The target is nucleoside diphosphate kinase: MAKDEYMERTLVLIKPDGVQRGLIGKIIDRFEQAGLKMAGMKMVWVDPKFAKQHYKAHVGKPFYPGLESMITEGPVLAMVLEGLHAVETVRKMVGPTEPKQAPPGTIRGDLAHHSYQYTDKKGIAIKNLIHASGNKEEAEEEINLWFSADEIFEYKTVHEVHVF

The starting design is a 78-residue minibinder: GPEGMTLEELVATLAAIGRRLMNAAADSEPDDASFAEKREVYPVYLAETARRPPTPEQQRLVDGSRDYLEMFREWLAR

Here is the predicted structure of the unmutated complex.
Amino acid sequence: MAKDEYMERTLVLIKPDGVQRGLIGKIIDRFEQAGLKMAGMKMVWVDPKFAKQHYKAHVGKPFYPGLESMITEGPVLAMVLEGLHAVETVRKMVGPTEPKQAPPGTIRGDLAHHSYQYTDKKGIAIKNLIHASGNKEEAEEEINLWFSADEIFEYKTVHEVHVF
Amino acid sequence: GPEGMTLEELVATLAAIGRRLMNAAADSEPDDASFAEKREVYPVYLAETARRPPTPEQQRLVDGSRDYLEMFREWLAR
Repeated sequence: MAKDEYMERTLVLIKPDGVQRGLIGKIIDRFEQAGLKMAGMKMVWVDPKFAKQHYKAHVGKPFYPGLESMITEGPVLAMVLEGLHAVETVRKMVGPTEPKQAPPGTIRGDLAHHSYQYTDKKGIAIKNLIHASGNKEEAEEEINLWFSADEIFEYKTVHEVHVF
Repeated sequence: GPEGMTLEELVATLAAIGRRLMNAAADSEPDDASFAEKREVYPVYLAETARRPPTPEQQRLVDGSRDYLEMFREWLAR
């Protein structure tokens, strides 16, 4: 029998603003309450070389230094989540990029309230807590960049029979 | 509207739009509102630069938003 084609893995990063605000536990709890399985997790302080690998499509553009500064200013919590349609499910839970536009019930909508109107006026970067892989191809690339195979685990949870 | 803006204000506006588009691209999320705003502002910038050429730095800031249109089209096609 074929492996379940709907089971996916995706990459999530709790960005430096989420880590510095002490939101790691609240954010992890959201994913676990939804029945997503944690397949890998580590804290990393990103250096500029690694930032250029993650944001390779943006290197050389005039606004790239802001992305590099953001992702390197403090530790990031990286995780691999596994579940049914995990790429799309996690993005739905995270909400839109601009927290002011993120609905209640999403991570960004419940935990942040930055807006482009505010940040443009103040000249600061938008703070939106979290990165999630955009699609299945991006998820595969990002997981392979951030994690080695021996940092990702196969195991069973007691609740899988109810959520998978 | 944008027709009453100085070159400096037009550059600042287009730079802010570029930063929003970069943030959206880094988050793999199309930003139709920022693109719509760019389409409104950018022709006025072009008309003003025909009268008063931008500095290289002003042009670099304005150009920073150009490449994200293609990235968004790729994402919309998926």

The binder's first helix lies across the site, with R19, M22 and A26 against a hydrophobic patch formed by the target's Y55, F63 and L67. On the same helix, R20 and D27 make salt bridges to target D120 and R108, respectively. The following loop reaches target R91, T97 and E138, while the binder's third helix rests on a target loop carrying H58, K61 and P62.

All structures and binding outcomes here come from computation, not experiment. Each mutant is built on, and compared with, the best design up to that point, called the working design.

The first mutant is S28Y, and computed binding goes up. Serine at this binder loop position hydrogen bonds to target E138. Tyrosine keeps that bond, adds one to E142, and lies against target H131, S133 and G134. The gain probably comes from a ring that covers more surface while still offering a hydroxyl to the acidic residues. S28Y joins the working design.

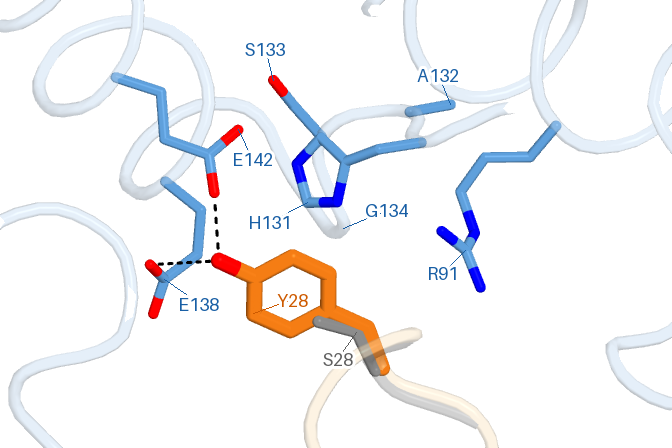
S28Y, with the old side chain in gray, the new one in orange, and target residues including H131, E138 and E142 in blue. Throughout, dashed lines are the polar contacts of just the one model drawn; the text follows the consensus of the predictions, so the two can differ.

Y28S/G64S scores below the working design. Going back to serine gives up the ring's contacts and the bond to target E142. On the third helix, S64 fits more closely against target P62 and F63 than glycine does, but any benefit seems too small to cover the loss. Neither mutation is kept.

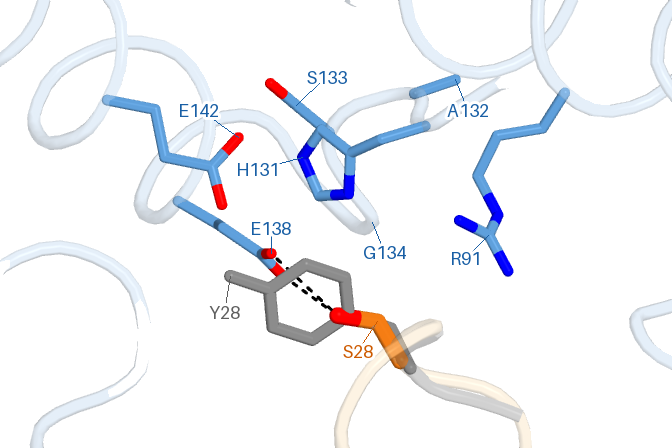
Y28S beside target R91, H131, E138 and E142.

For N23S/M71F, the predicted effect is positive. Shortening residue 23 on the first helix loosens its contact with target I126. On the third helix, M71 has no consistent partner, whereas phenylalanine settles against target A57 and H58. Hydrogen bonds also appear from binder D27 to target N128 and from binder D32 to target Y116. The new aromatic contact is a plausible cause, though the two mutations cannot be judged separately here. Both carry forward.

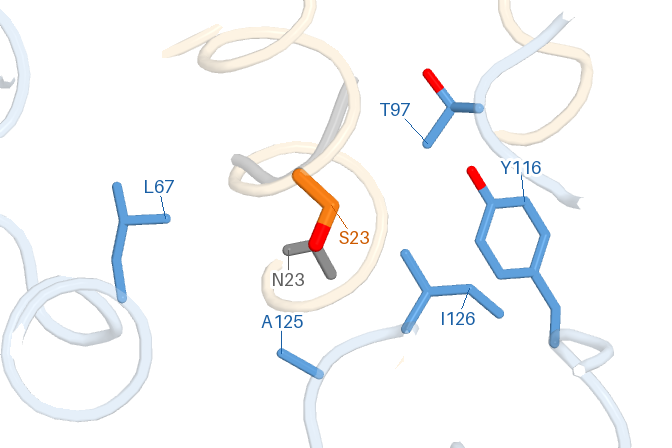
N23S near target T97, A125 and I126.

With R19Y, computed binding drops sharply. The arginine, on the first helix, stretches along target F63, G123 and I124. The mutant cannot be placed reliably on the target, so there are no new contacts to inspect. A rigid ring may be unable to follow the path of the long, flexible arginine, which stays.

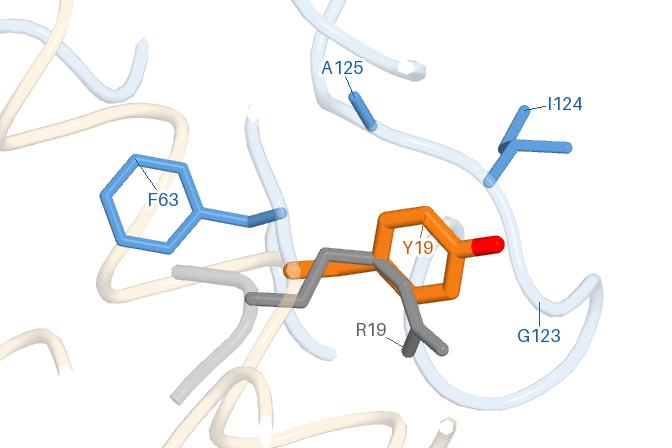
R19Y with target F63, G123, I124 and A125.

A25S/R78L is computed to be strongly unfavorable. Binder residue 25 only grazes target H58, as either alanine or serine. At the binder's C-terminus, leucine gives up the arginine's salt bridges to target E138 and E141 and finds no lasting contact. Binder D32 also loses target Y116, and binder F71 loses target H58. These losses may add up, but the blame cannot be divided between the mutations, and both are dropped.

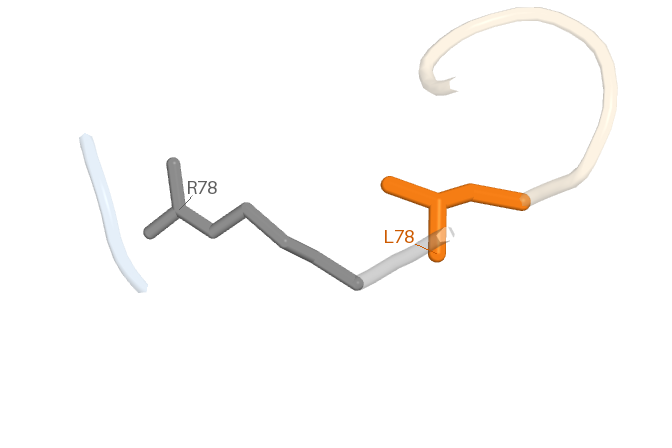
R78L, with the old binder laid onto the new pose and no target residue close enough to draw.

The modelled interaction gets weaker with S23N/D32P. Asparagine regains its contact with target I126, but proline on the binder's second helix loses the aspartate's hydrogen bond and packing with target Y116. Proline also restricts the backbone, which could shift neighboring residues. Either mutation might contribute, and the working design is unchanged.

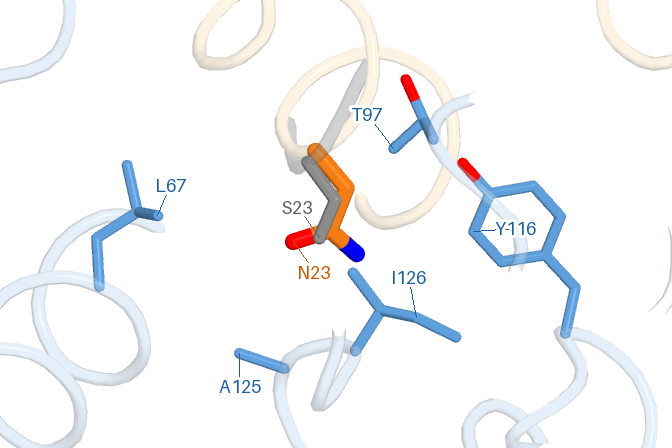
S23N among target T97, Y116, A125 and I126.

A25S/E29F scores far below the working design and is set aside. Binder E29 normally sits against target P96 and hydrogen bonds to both the backbone and side chain of T97, bonds a phenylalanine side chain cannot make. That is a possible explanation, but the mutant yields no dependable bound structure. A25S, near target H58, has now appeared in two steep declines, so it may not be harmless either.

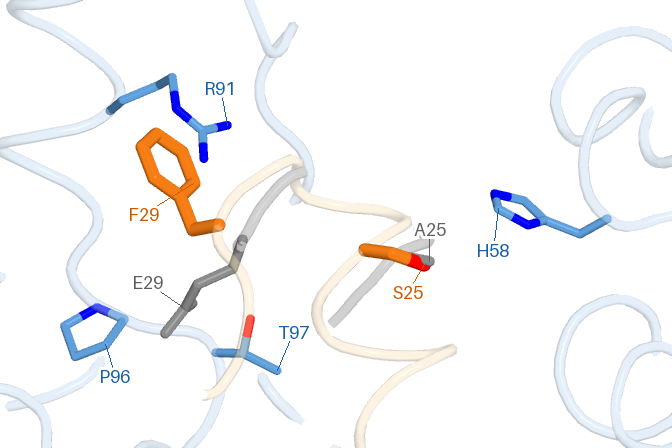
E29F and A25S laid onto the earlier design's pose, near target H58, R91, P96 and T97.

A15F/R78N leaves computed binding about where it is. On the first helix, phenylalanine reaches target P62 and F63, where alanine only brushes F63. Meanwhile, binder N78 loses the salt bridges to target E138 and E141. A gain and a loss may cancel, or neither may matter much. The pair is not adopted.

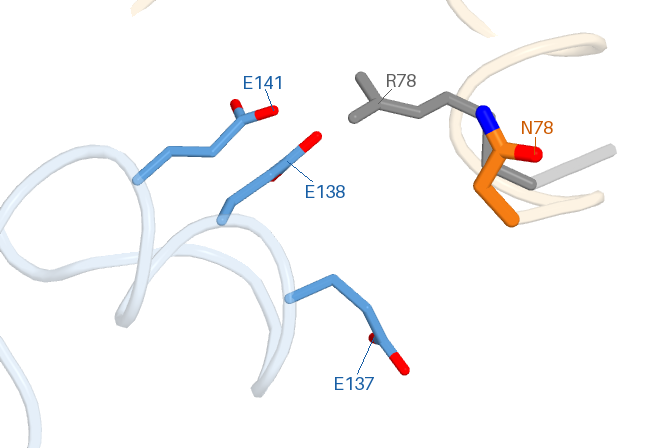
R78N beside target E137, E138 and E141.

Next comes Y68I/W75R, and the modelled interaction gets stronger. Both positions are on the third helix. Isoleucine largely withdraws from target K61, which the tyrosine leans on. Arginine trades the tryptophan's contacts with target G134 and N135 for a salt bridge to E138. Elsewhere, binder M22 gains target H58 and K61, and binder L61 meets target F63, although binder D27 and Y28 lose some hydrogen bonds. Better charge matching and a resettled hydrophobic patch could both help. The working design takes both mutations.

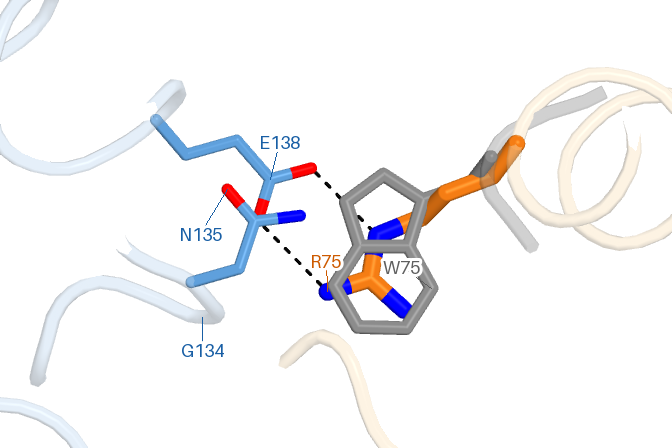
W75R next to target G134, N135 and E138.

D27L/R60W has a large negative predicted effect and is discarded. Binder D27 hydrogen bonds to target T97 and pairs with R108, so leucine would put a nonpolar group in a very polar spot. Tryptophan would also add bulk where binder R60 meets target P62. With no trustworthy model of this complex, both explanations remain inferences.

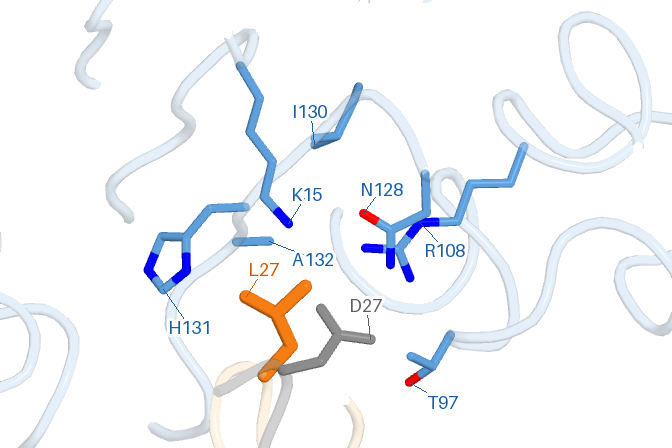
D27L laid onto the earlier design's pose, among target K15, T97, R108 and N128.

Computed binding goes down with M22Q. From the first helix, methionine nestles among target H58, K61, F63, Y64 and L67. Glutamine is similar in length and adds a hydrogen bond to H58, but it loses K61 and Y64. A polar amide appears to suit this largely hydrophobic pocket less well, even with the extra bond, so M22 remains.

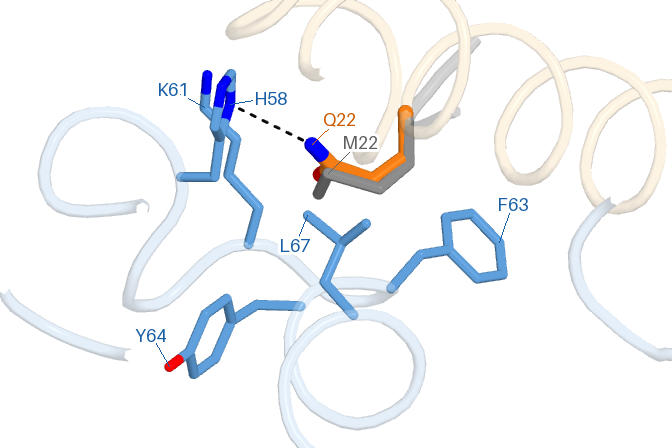
M22Q surrounded by target H58, K61, F63, Y64 and L67.

D27Q/R75T is computed to be highly unfavorable. It removes the binder's charge from two salt bridges, D27 to target R108 and R75 to target E138, and no convincing bound arrangement emerges. Polarity alone may be no substitute for charge, though this mutant cannot show which position matters more. Neither change is retained.

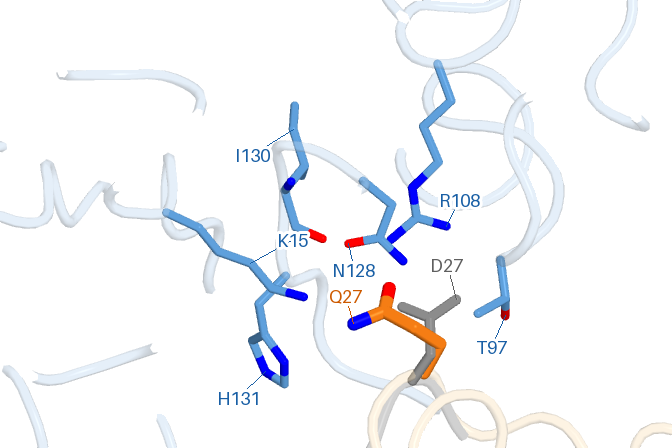
D27Q laid onto the earlier design's pose, with target K15, T97, R108 and N128.

F71I sends computed binding steeply down. Isoleucine still touches target H58 and picks up K61, but loses the phenylalanine's contact with A57. Binder R19 also parts from target I124, and binder L61 from target F63. Since both side chains are hydrophobic, shape is the likely issue: a flat ring may seat against this loop in a way a shorter, branched group cannot. F71 stays.

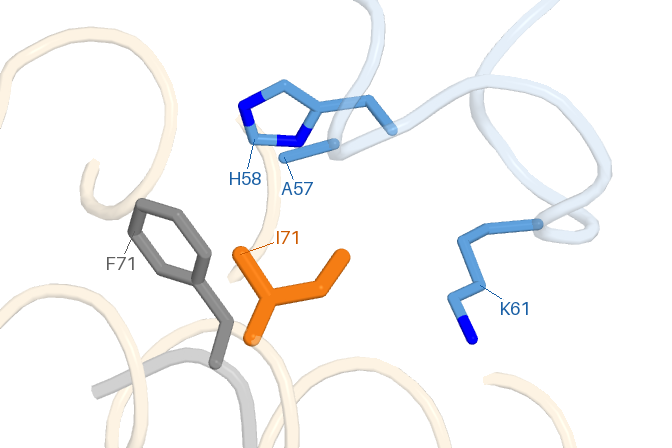
F71I against target A57, H58 and K61.

D67E scores about level with the working design. Either acid on the third helix lies against target K61, so the extra methylene changes little locally. The salt bridge from binder R78 to target E138 disappears without an evident cost. The working design keeps D67.

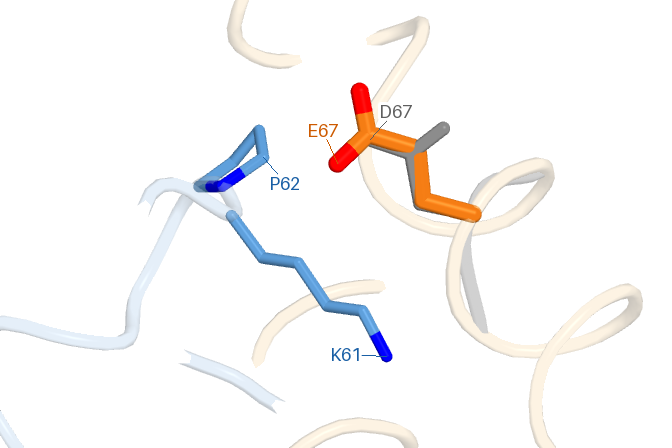
D67E alongside target K61 and P62.

For R39E/R75E, the predicted effect is strongly negative. Binder residue 75 goes from pairing with target E138 to holding a like charge beside it, which suggests repulsion. Residue 39, on the second helix, has no stable target contact in either form, though reversing its charge could affect the binder itself. Both arginines are retained.

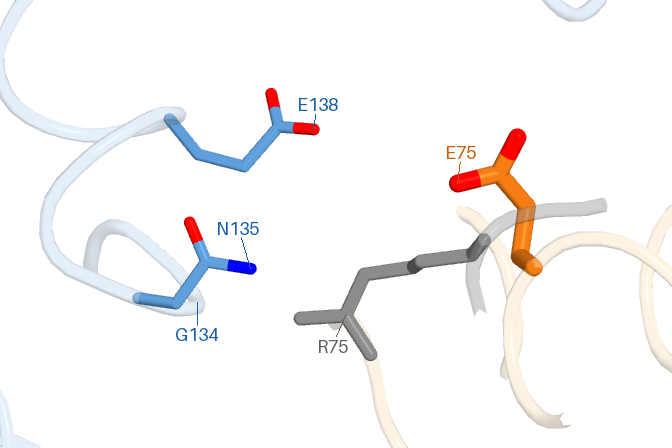
R75E near target G134, N135 and E138.

The modelled interaction becomes much weaker with R19Y/L61F. Both original binder residues touch target F63, and with two rings in their place the mutant has no well-defined position on the target. R19Y alone caused a similar fall in an earlier working design, so all this shows about L61F is that it offers no rescue. The pair is dropped.

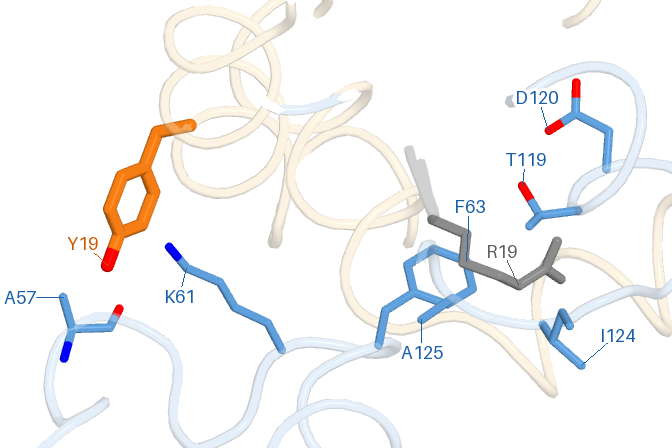
R19Y laid onto the earlier design's pose, near target F63, D120 and I124.

Y28S, this time alone, scores far below the working design. Serine recovers a hydrogen bond to target E138 and a backbone bond to R91, but gives up H131, S133, G134 and E142. Those recovered bonds evidently do not compensate, which supports the idea that the tyrosine's broad coverage is what counts. Y28 is kept.

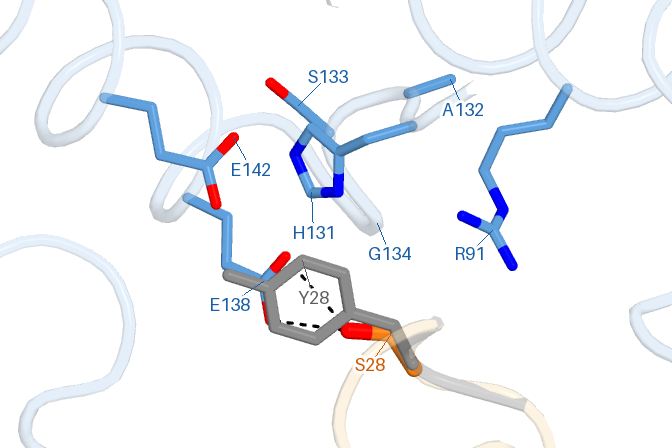
Y28S with target R91, H131, S133, G134, E138 and E142.

M22Y is computed to be very unfavorable. The flexible methionine fits among target H58, K61, F63, Y64 and L67, while the tyrosine mutant gives no reliable complex to examine. Its ring may be too bulky or too rigid for the pocket, and the mutation is not taken up.

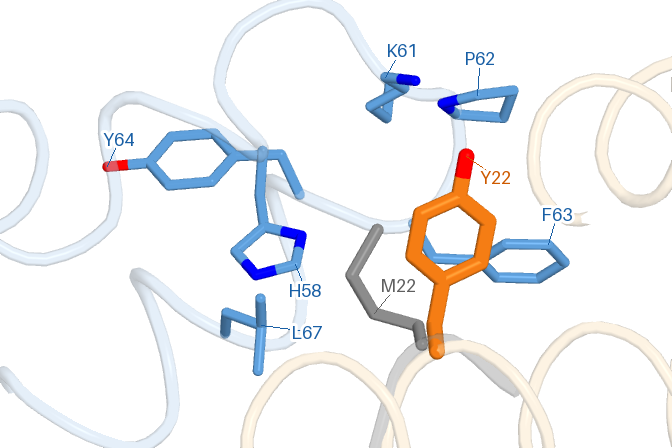
M22Y amid target H58, K61, F63, Y64 and L67.

The best design overall carries N23S/S28Y/Y68I/M71F/W75R. Its computed binding is far above that of the starting design, and its interface is predicted with confidence.

Its sequence is: GPEGMTLEELVATLAAIGRRLMSAAADYEPDDASFAEKREVYPVYLAETARRPPTPEQQRLVDGSRDILEFFRERLAR

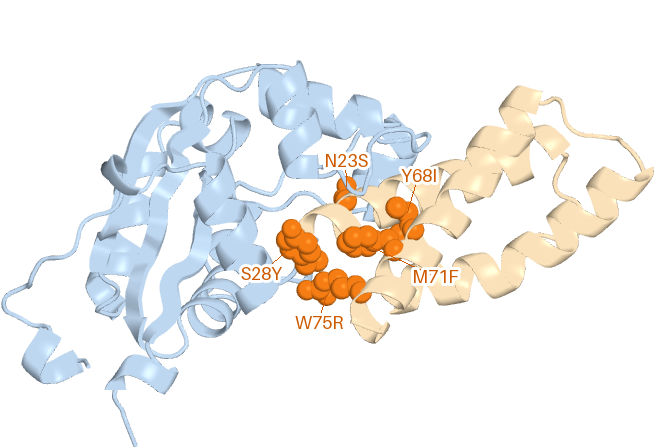
The whole final complex, with the target in pale blue, the binder in pale orange, and side chains that differ from the start as orange spheres.

Against this target, the predictions most clearly favor three binder side chains, each tested by single mutations. They are tyrosine at 28, spanning target H131 to G134 and reaching E142; phenylalanine at 71, against target A57 and H58; and a flexible, hydrophobic methionine at 22, in the pocket around target F63 and L67. At binder position 19, arginine is much preferred to tyrosine.

The predictions also favor matched polar partners, though that evidence comes from paired mutations: aspartate at 27 facing target R108, glutamate at 29 bonding to target T97, and arginine at 75 facing target E138. Binder position 67 accepts either acid, and the value of the salt bridge from binder R78 is uncertain. They argue against shrinking 28 to serine, replacing the ring at 71 with isoleucine, putting tyrosine at 19 or 22, or making 22 polar, and more tentatively against removing the charge at 27 or placing an acid at 75.